The target is a type II toxin-antitoxin system PemK/MazF family toxin from a Campylobacteraceae bacterium.

Target sequence: MKRIEQGDIYLVNFGRKYNSEIGKIRPAVIVQHDMLNRTLPHVRYKGVLVVPLTTDDVITEYKITVSKRENLHKDSFIIANWICTIDYTHILFEKGRLTKLRAQEIEELKKRICALM

Starting nanobody, numbered sequentially along the chain: EVQLVESGGGLVQPGGSLRLSCAASGRTSSFNTMGWYRQAPGKGRELVAGIMRIAPLTGYADSVKGRFTISRDNAKNTLYLQMNSLRPEDTAVYYCAFSKSIELFSDPSEWPYWGQGTLVTVSS

This is the structural model for those sequences.
Amino acid sequence: MKRIEQGDIYLVNFGRKYNSEIGKIRPAVIVQHDMLNRTLPHVRYKGVLVVPLTTDDVITEYKITVSKRENLHKDSFIIANWICTIDYTHILFEKGRLTKLRAQEIEELKKRICALM
Amino acid sequence: EVQLVESGGGLVQPGGSLRLSCAASGRTSSFNTMGWYRQAPGKGRELVAGIMRIAPLTGYADSVKGRFTISRDNAKNTLYLQMNSLRPEDTAVYYCAFSKSIELFSDPSEWPYWGQGTLVTVSS
């Protein structure tokens, strides 16, 4: 079982169907705490909390800019209120981790998510 | 306005190869995903291969994995499909499709821009 960490950015299939390799694939950042990530092998329902990336420059207070880096080839944005849960098996591990948020970016993301509540 | 023009189709024997091209014109810098679809007689359009600009992803239908290769040339605004080891089942009209979405969709209804198609016939 591949280990994931808070701030990791992977390609995720949001529309996975039986018998289909290609459904609805988009980069997403793993936002849940690493304590939850470590429990995934031991839980029945392997939900992972993520925020999908966009290249649309949305005007909002909940936007975090992620410059291109490593295998993320375009400047992107994280819109904190687009948070959702996906199944662990929908992460495209065979394509590798695209990049990881810097510690400063992770702290800002957590601040924006907490502000939603 | 964006226009897409496919070329390179034709008649080829089983086991042969063809290279399809899709030339894009107009405002193409905003496109994030591109793909090749095919439509066999009496069937719907199916995604054959897709490519993303935001991340190093190429995706293939199971029926063409290992035989087909999608690529693009940013300088020429051209999408390619290299088709090797062709089979009679690959006979179809092939279409290119482009999208501004950063999502790679298999559903043809999600794609706003299409070419006119190019016919590939694989027959002895």

All structures and binding effects described here are computed predictions, not measurements.

The first candidate carries I54→E in the nanobody's CDR2 and is predicted to bind more weakly than the starting design. The swap replaces a branched hydrocarbon with a negative charge. Neither version can be placed reliably on the target, so contacts cannot explain the difference, and I54 stays.

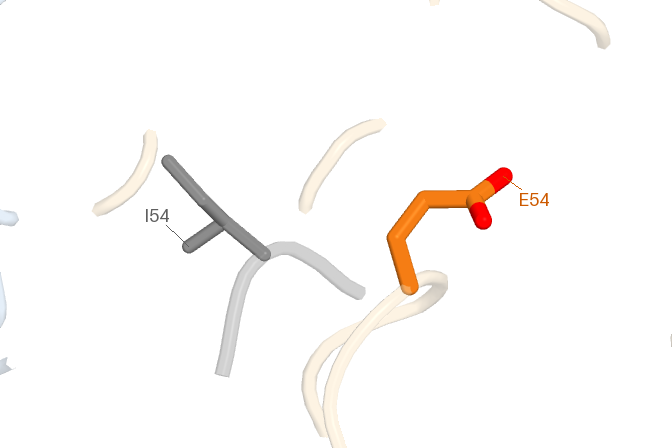
I54→E is shown with the old binder laid onto the new pose, the old side chain gray and the new one orange, and no target residue (blue in other close-ups) near enough to draw. The close-ups each come from a single predicted structure, whose polar contacts are dashed; the text goes by what most predictions agree on, which may be fewer bonds.

With L57→R, also in CDR2, predicted binding is reduced. A long, positively charged side chain takes the place of a hydrophobic one, but the binding mode is uncertain before and after, leaving the cause open.

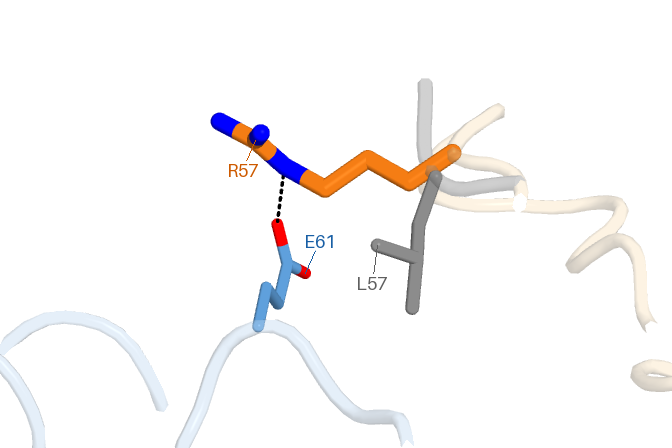
L57→R is shown with target E61, the old binder overlaid on the new pose.

The CDR3 swap E103→Y gives a poorer predicted binder than the start. It trades a carboxylate for a neutral aromatic ring. Without a dependable model of either complex, lost charge and added bulk cannot be told apart as causes.

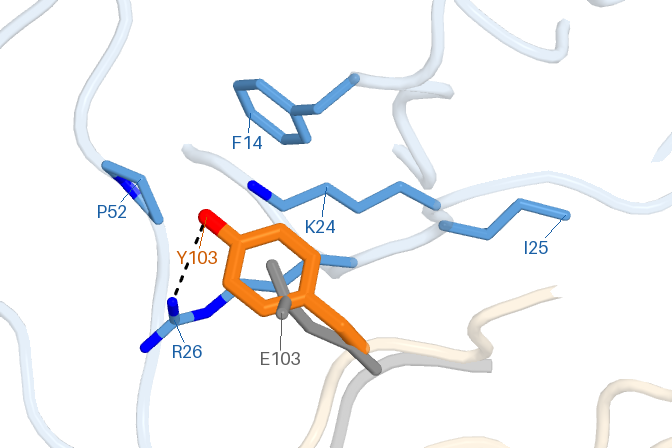
E103→Y appears with target F14, K24, I25, R26 and P52.

A candidate with M52→F in CDR2 is predicted to bind worse. Phenylalanine is hydrophobic like methionine, but wider and stiffer. Shape may therefore matter here, although the nanobody's placement remains too uncertain to show how.

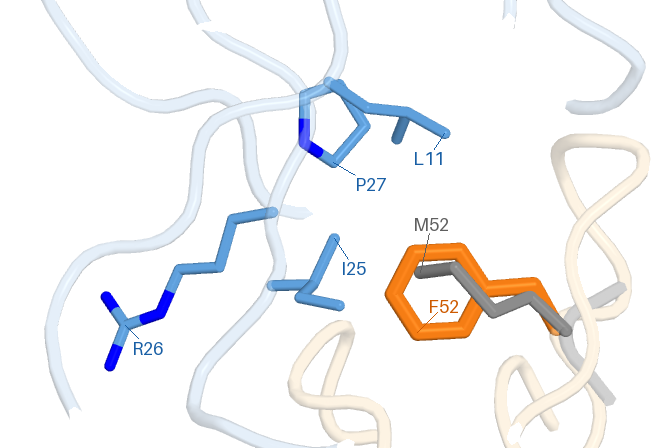
M52→F is drawn with target L11, I25, R26 and P27.

P56→D in CDR2 improves predicted binding over the start. The nanobody now takes up a well-defined position, with D56 just grazing target H73. So light a contact hardly explains the gain, and removing proline's ring may instead free the loop to fit the target. This candidate becomes the best design so far.

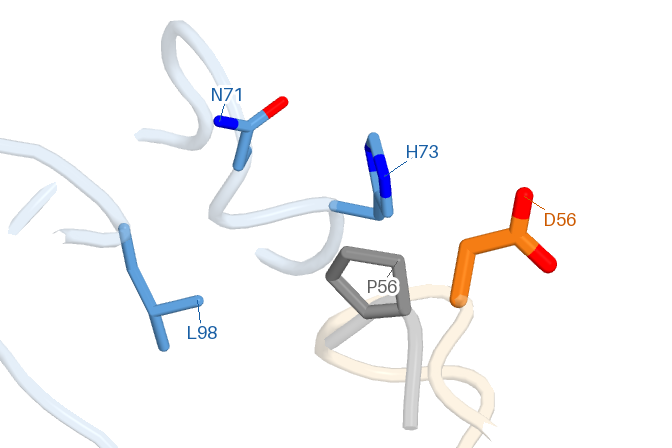
P56→D is shown with target N71, H73 and L98.

Adding N32→V in CDR1 to that design yields a far poorer predicted binder. N32 lies against target K74 and hydrogen-bonds to it, whereas the valine version has no reliable placement. Valine's side chain cannot form hydrogen bonds, which plausibly contributes to the loss. N32 is kept.

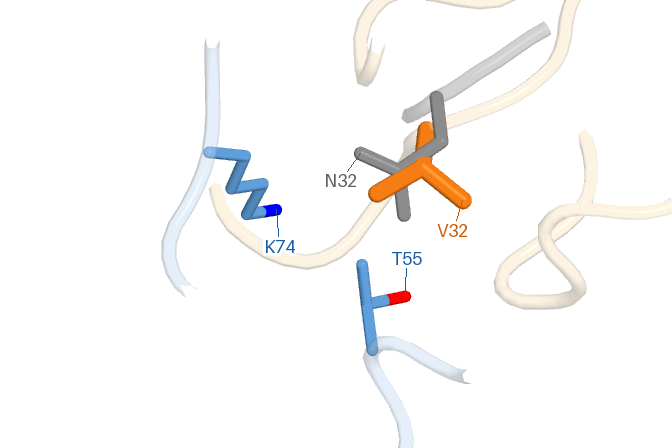
N32→V appears with target T55 and K74.

With T58→S in CDR2, the nanobody is predicted to bind more tightly. Both residues hydrogen-bond to target K95 through their backbone, so the contacts do not reveal why dropping a methyl group helps. S58 joins D56 in the best design so far.

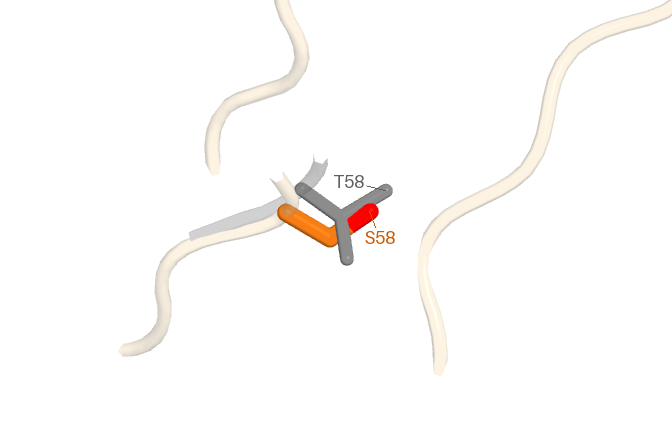
T58→S is shown with no target residue close enough to draw.

The CDR3 swap I102→W sharply reduces predicted binding. I102 rests against target R26, T54 and T55, and with tryptophan the complex is no longer well defined. The large indole ring is probably hard to accommodate where the compact isoleucine fits, and the swap is dropped.

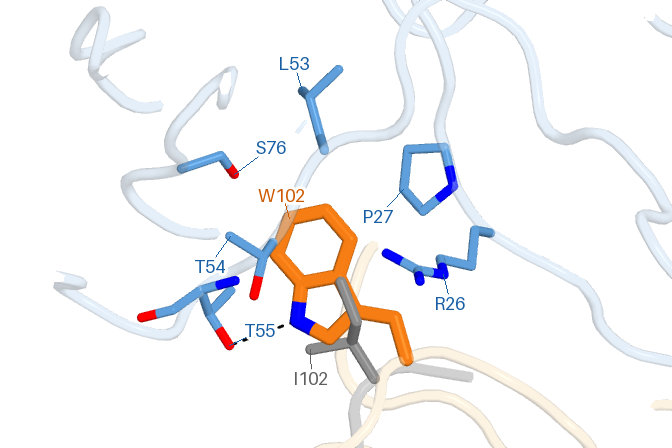
I102→W is drawn with target R26, P27, L53, T54, T55 and S76.

D56→S in CDR2 is predicted to bind much more weakly. In the best design so far, D56 sits against target H73 and hydrogen-bonds to it; with serine, the binding mode becomes uncertain. The shorter, neutral side chain may be a poor partner for the histidine. This suggests that aspartate contributes more at this stage than the mere absence of proline, and it is retained.

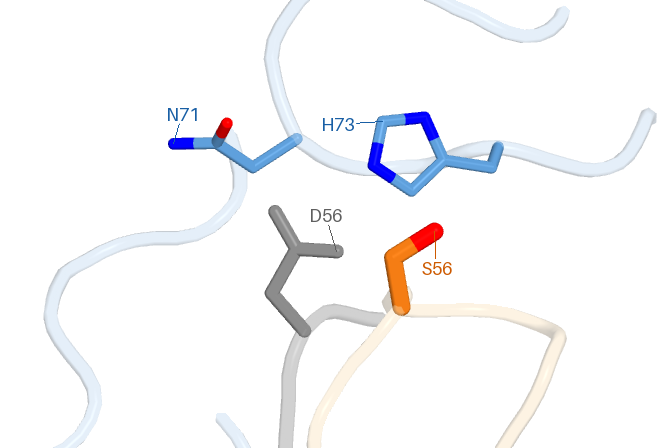
D56→S is shown with target N71 and H73.

The candidate bearing M52→I in CDR2 is predicted to bind far worse. M52 nestles against the hydrophobic target residues L11 and I25, while the isoleucine version cannot be positioned with confidence. Since both a branched and an aromatic replacement fare poorly, this patch seems to suit methionine's slender, flexible chain, which stays.

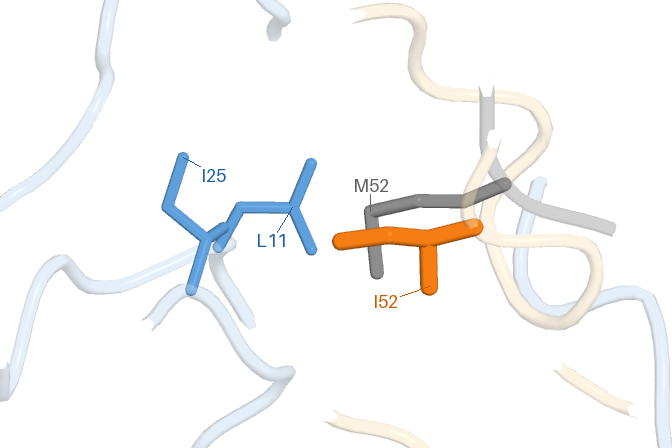
M52→I appears with target L11 and I25.

N32→R in CDR1 greatly reduces predicted binding. The hydrogen bond and close contact between N32 and target K74 give way to an ill-defined complex. Arginine can donate hydrogen bonds, but it is long and would bring a positive charge near the lysine. Together with the valine result, this points to a preference for a small, neutral, polar residue, and N32 remains.

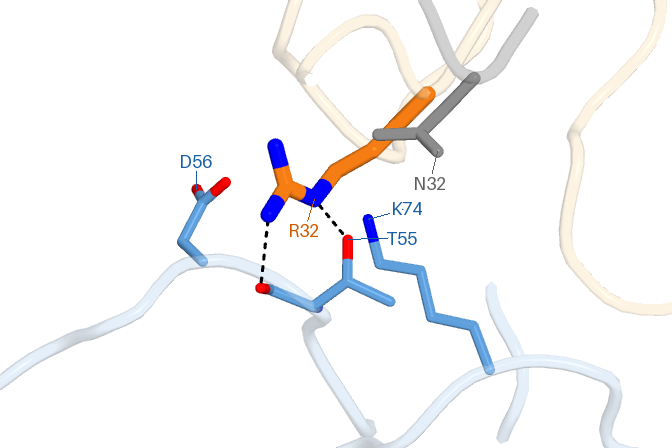
N32→R is drawn with target T55, D56 and K74.

With F105→S in CDR3, the nanobody is predicted to bind much more tightly. F105 leans on target K24, whereas S105 only brushes target G23 and K24. The gains appear nearby: binder S106 hydrogen-bonds to the backbone of target G23, and binder E110 forms a salt bridge with target K24. Binder D62 also no longer sits close to the like charge of target E21.

Removing the ring plausibly opens this stretch of the target to polar partners. That appears to outweigh the loss of the hydrogen bond from binder D56 to target H73 and of the contact between binder L104 and target I22. S105 is carried forward.

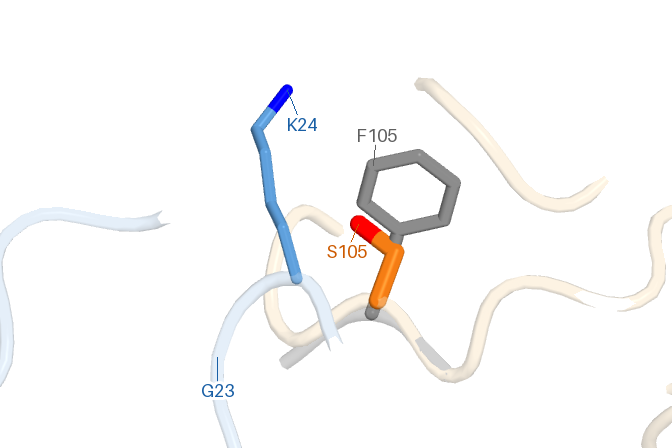
F105→S is shown with target G23 and K24.

L57→W in CDR2 makes a better predicted binder. Leucine touches target L11 and K95; tryptophan keeps those contacts and extends to target I25 and L92. Fuller coverage of this largely hydrophobic patch is a likely reason, consistent with the poorer showing of charged arginine here. Binder S106 also gains a hydrogen bond to the backbone of target I22.

The costs are the backbone hydrogen bonds from binder S58 to target K95 and from binder Y60 to target E21, along with the salt bridge between binder K65 and that glutamate. W57 enters the best design so far, alongside D56, S58 and S105.

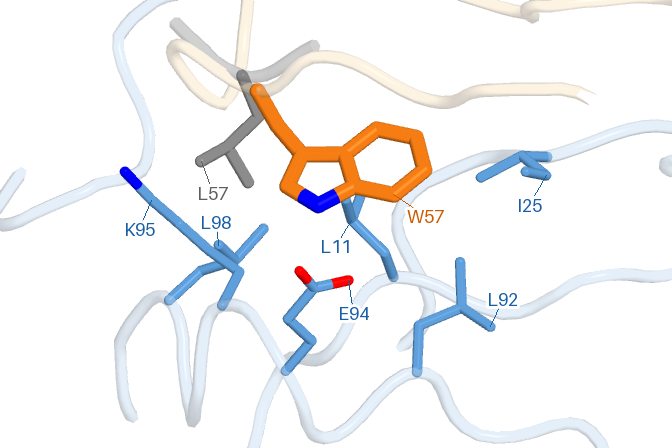
L57→W appears with target L11, I25, L92, E94, K95 and L98.

The candidate with I102→Y in CDR3 is predicted to bind worse. Isoleucine contacts target T54 and T55. Tyrosine reaches target P27, T55, L72, H73, K74 and S76 and hydrogen-bonds to the backbone of H73 and K74, but the nanobody shifts. Binder S30 and N32 gain hydrogen bonds to target K74 and H73, respectively, while binder I54 loses its contacts with target L72 and K74 and its backbone bond to H73. The ring seems to displace interactions worth more than its own, and I102 is kept.

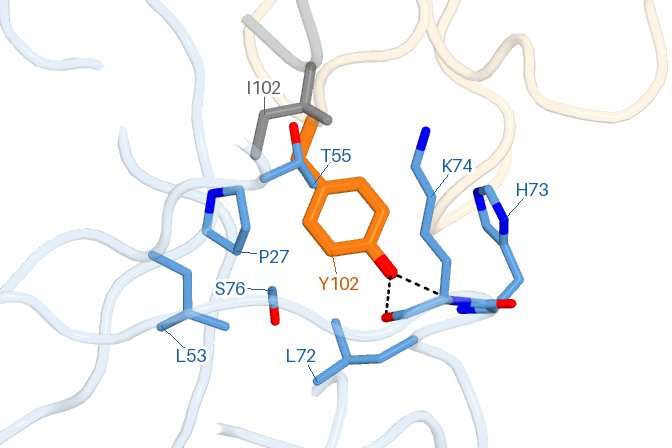
I102→Y is drawn with target P27, L53, T55, L72, H73, K74 and S76.

S106→Y in CDR3 leaves predicted binding essentially unchanged. Serine's side-chain hydrogen bonds to the backbone of target I22 and G23 are replaced by packing against target K17, G23 and K24, while the bond between the backbones at G23 persists. The new packing may roughly offset the lost polar contacts. The swap is not adopted.

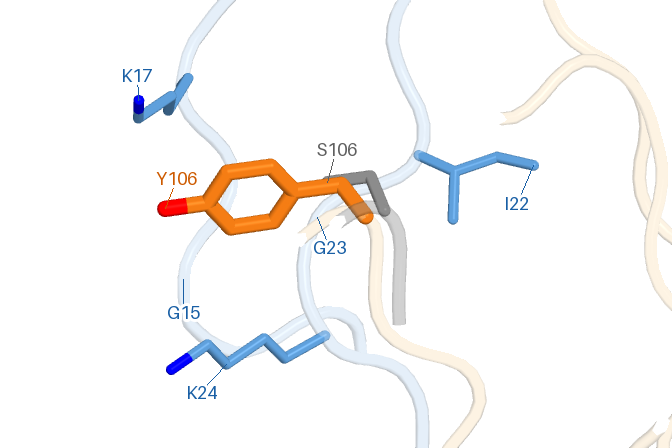
S106→Y is shown with target G15, K17, I22, G23 and K24.

With L104→V in CDR3, the nanobody is predicted to bind about equally well. Either residue forms a backbone-to-backbone hydrogen bond with target I25, which probably explains why shortening the side chain matters little. Elsewhere, binder W57 exchanges contact with target K95 for I22, and binder D62 settles against target S20 with a hydrogen bond between their backbones. The best design so far retains L104.

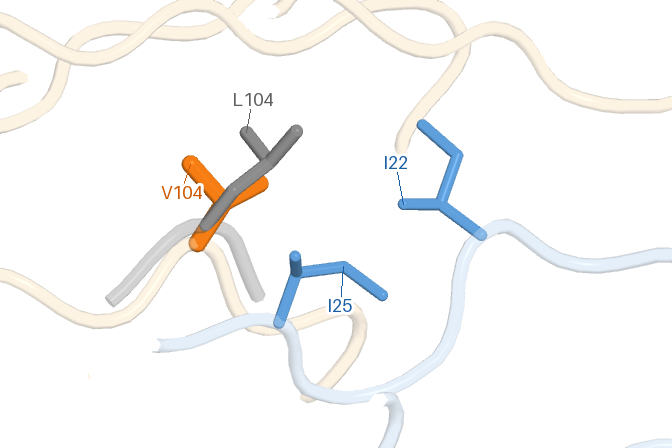
L104→V appears with target I22 and I25.

I54→T in CDR2 produces a much poorer predicted binder. Isoleucine fits against target P27, L72 and K74, its backbone hydrogen-bonded to that of H73. Threonine instead lies by target L11 and L98, while binder M52 loses contact with L11 and binder A55 with both. New interactions, including backbone hydrogen bonds from binder S30 to target K74 and binder Y60 to target E21, do not compensate. As glutamate is also unfavorable, a hydrophobic side chain here probably holds the loop in place. I54 stays.

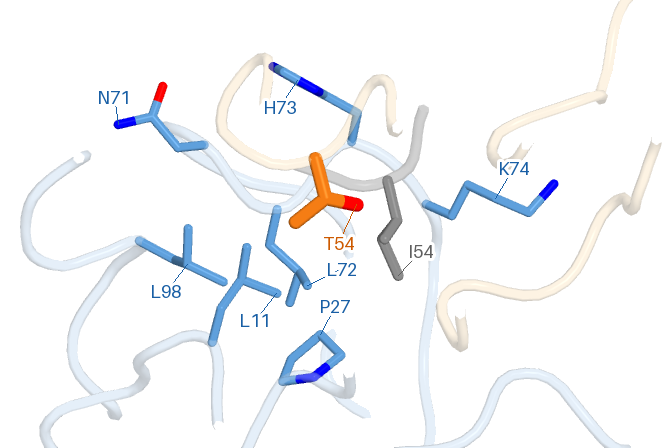
I54→T is drawn with target L11, P27, N71, L72, H73, K74 and L98.

After S106→R in CDR3, predicted binding is about the same. Arginine gives up serine's side-chain hydrogen bonds to target I22 and G23, but lies along those residues and forms a salt bridge with target E21. The backbone bond to target G23 survives, as it does with tyrosine, and may matter more than the side chain's identity. Serine is retained.

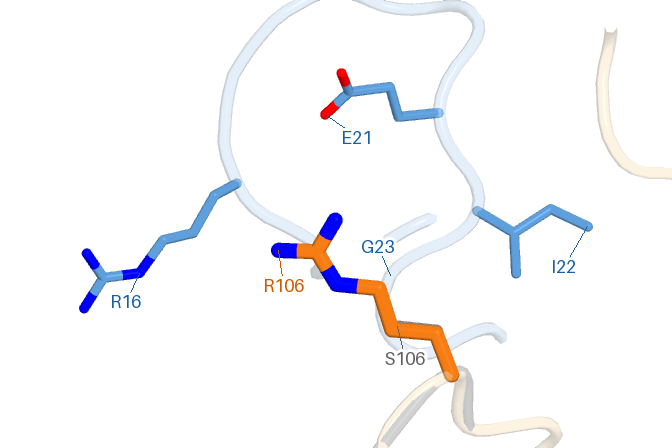
S106→R is shown with target R16, E21, I22 and G23.

The best design overall combines P56→D, L57→W, T58→S and F105→S. It is predicted to bind far better than the start, through a confidently modelled interface.

Final sequence: EVQLVESGGGLVQPGGSLRLSCAASGRTSSFNTMGWYRQAPGKGRELVAGIMRIADWSGYADSVKGRFTISRDNAKNTLYLQMNSLRPEDTAVYYCAFSKSIELSSDPSEWPYWGQGTLVTVSS

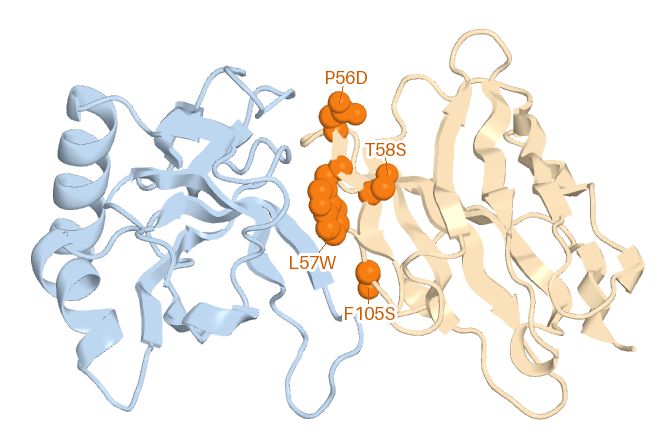
The whole final complex is shown with the target pale blue, the binder pale orange and the side chains that differ from the start as orange spheres.

Against this target, the predictions favor a hydrophobic CDR2 face: flexible M52 and broad W57 over target L11 and I25, binder A55 against target L11 and L98, and aliphatic I54 against target P27, L72 and K74. The loop's backbone adds hydrogen bonds to target H73 and K95. Aspartate at binder position 56, serine at 58 and asparagine at 32 are preferred where tested, although their side chains show no notable contacts in the final complex.

In CDR3, the predictions favor backbone pairing of binder positions 104 and 106 with target I25 and G23, respectively, with some freedom in those side chains. They also favor a small residue at 105, compact I102 against target T54 and T55, and acidic E103 and E110 opposite target R26 and K24. They argue against aromatic rings at binder positions 52, 102, 103 and 105, isoleucine at 52, polar or charged residues at 54, proline or serine at 56, arginine at 57, and valine or arginine at 32. Extra contacts appear to be of little value if they dislodge binder I54.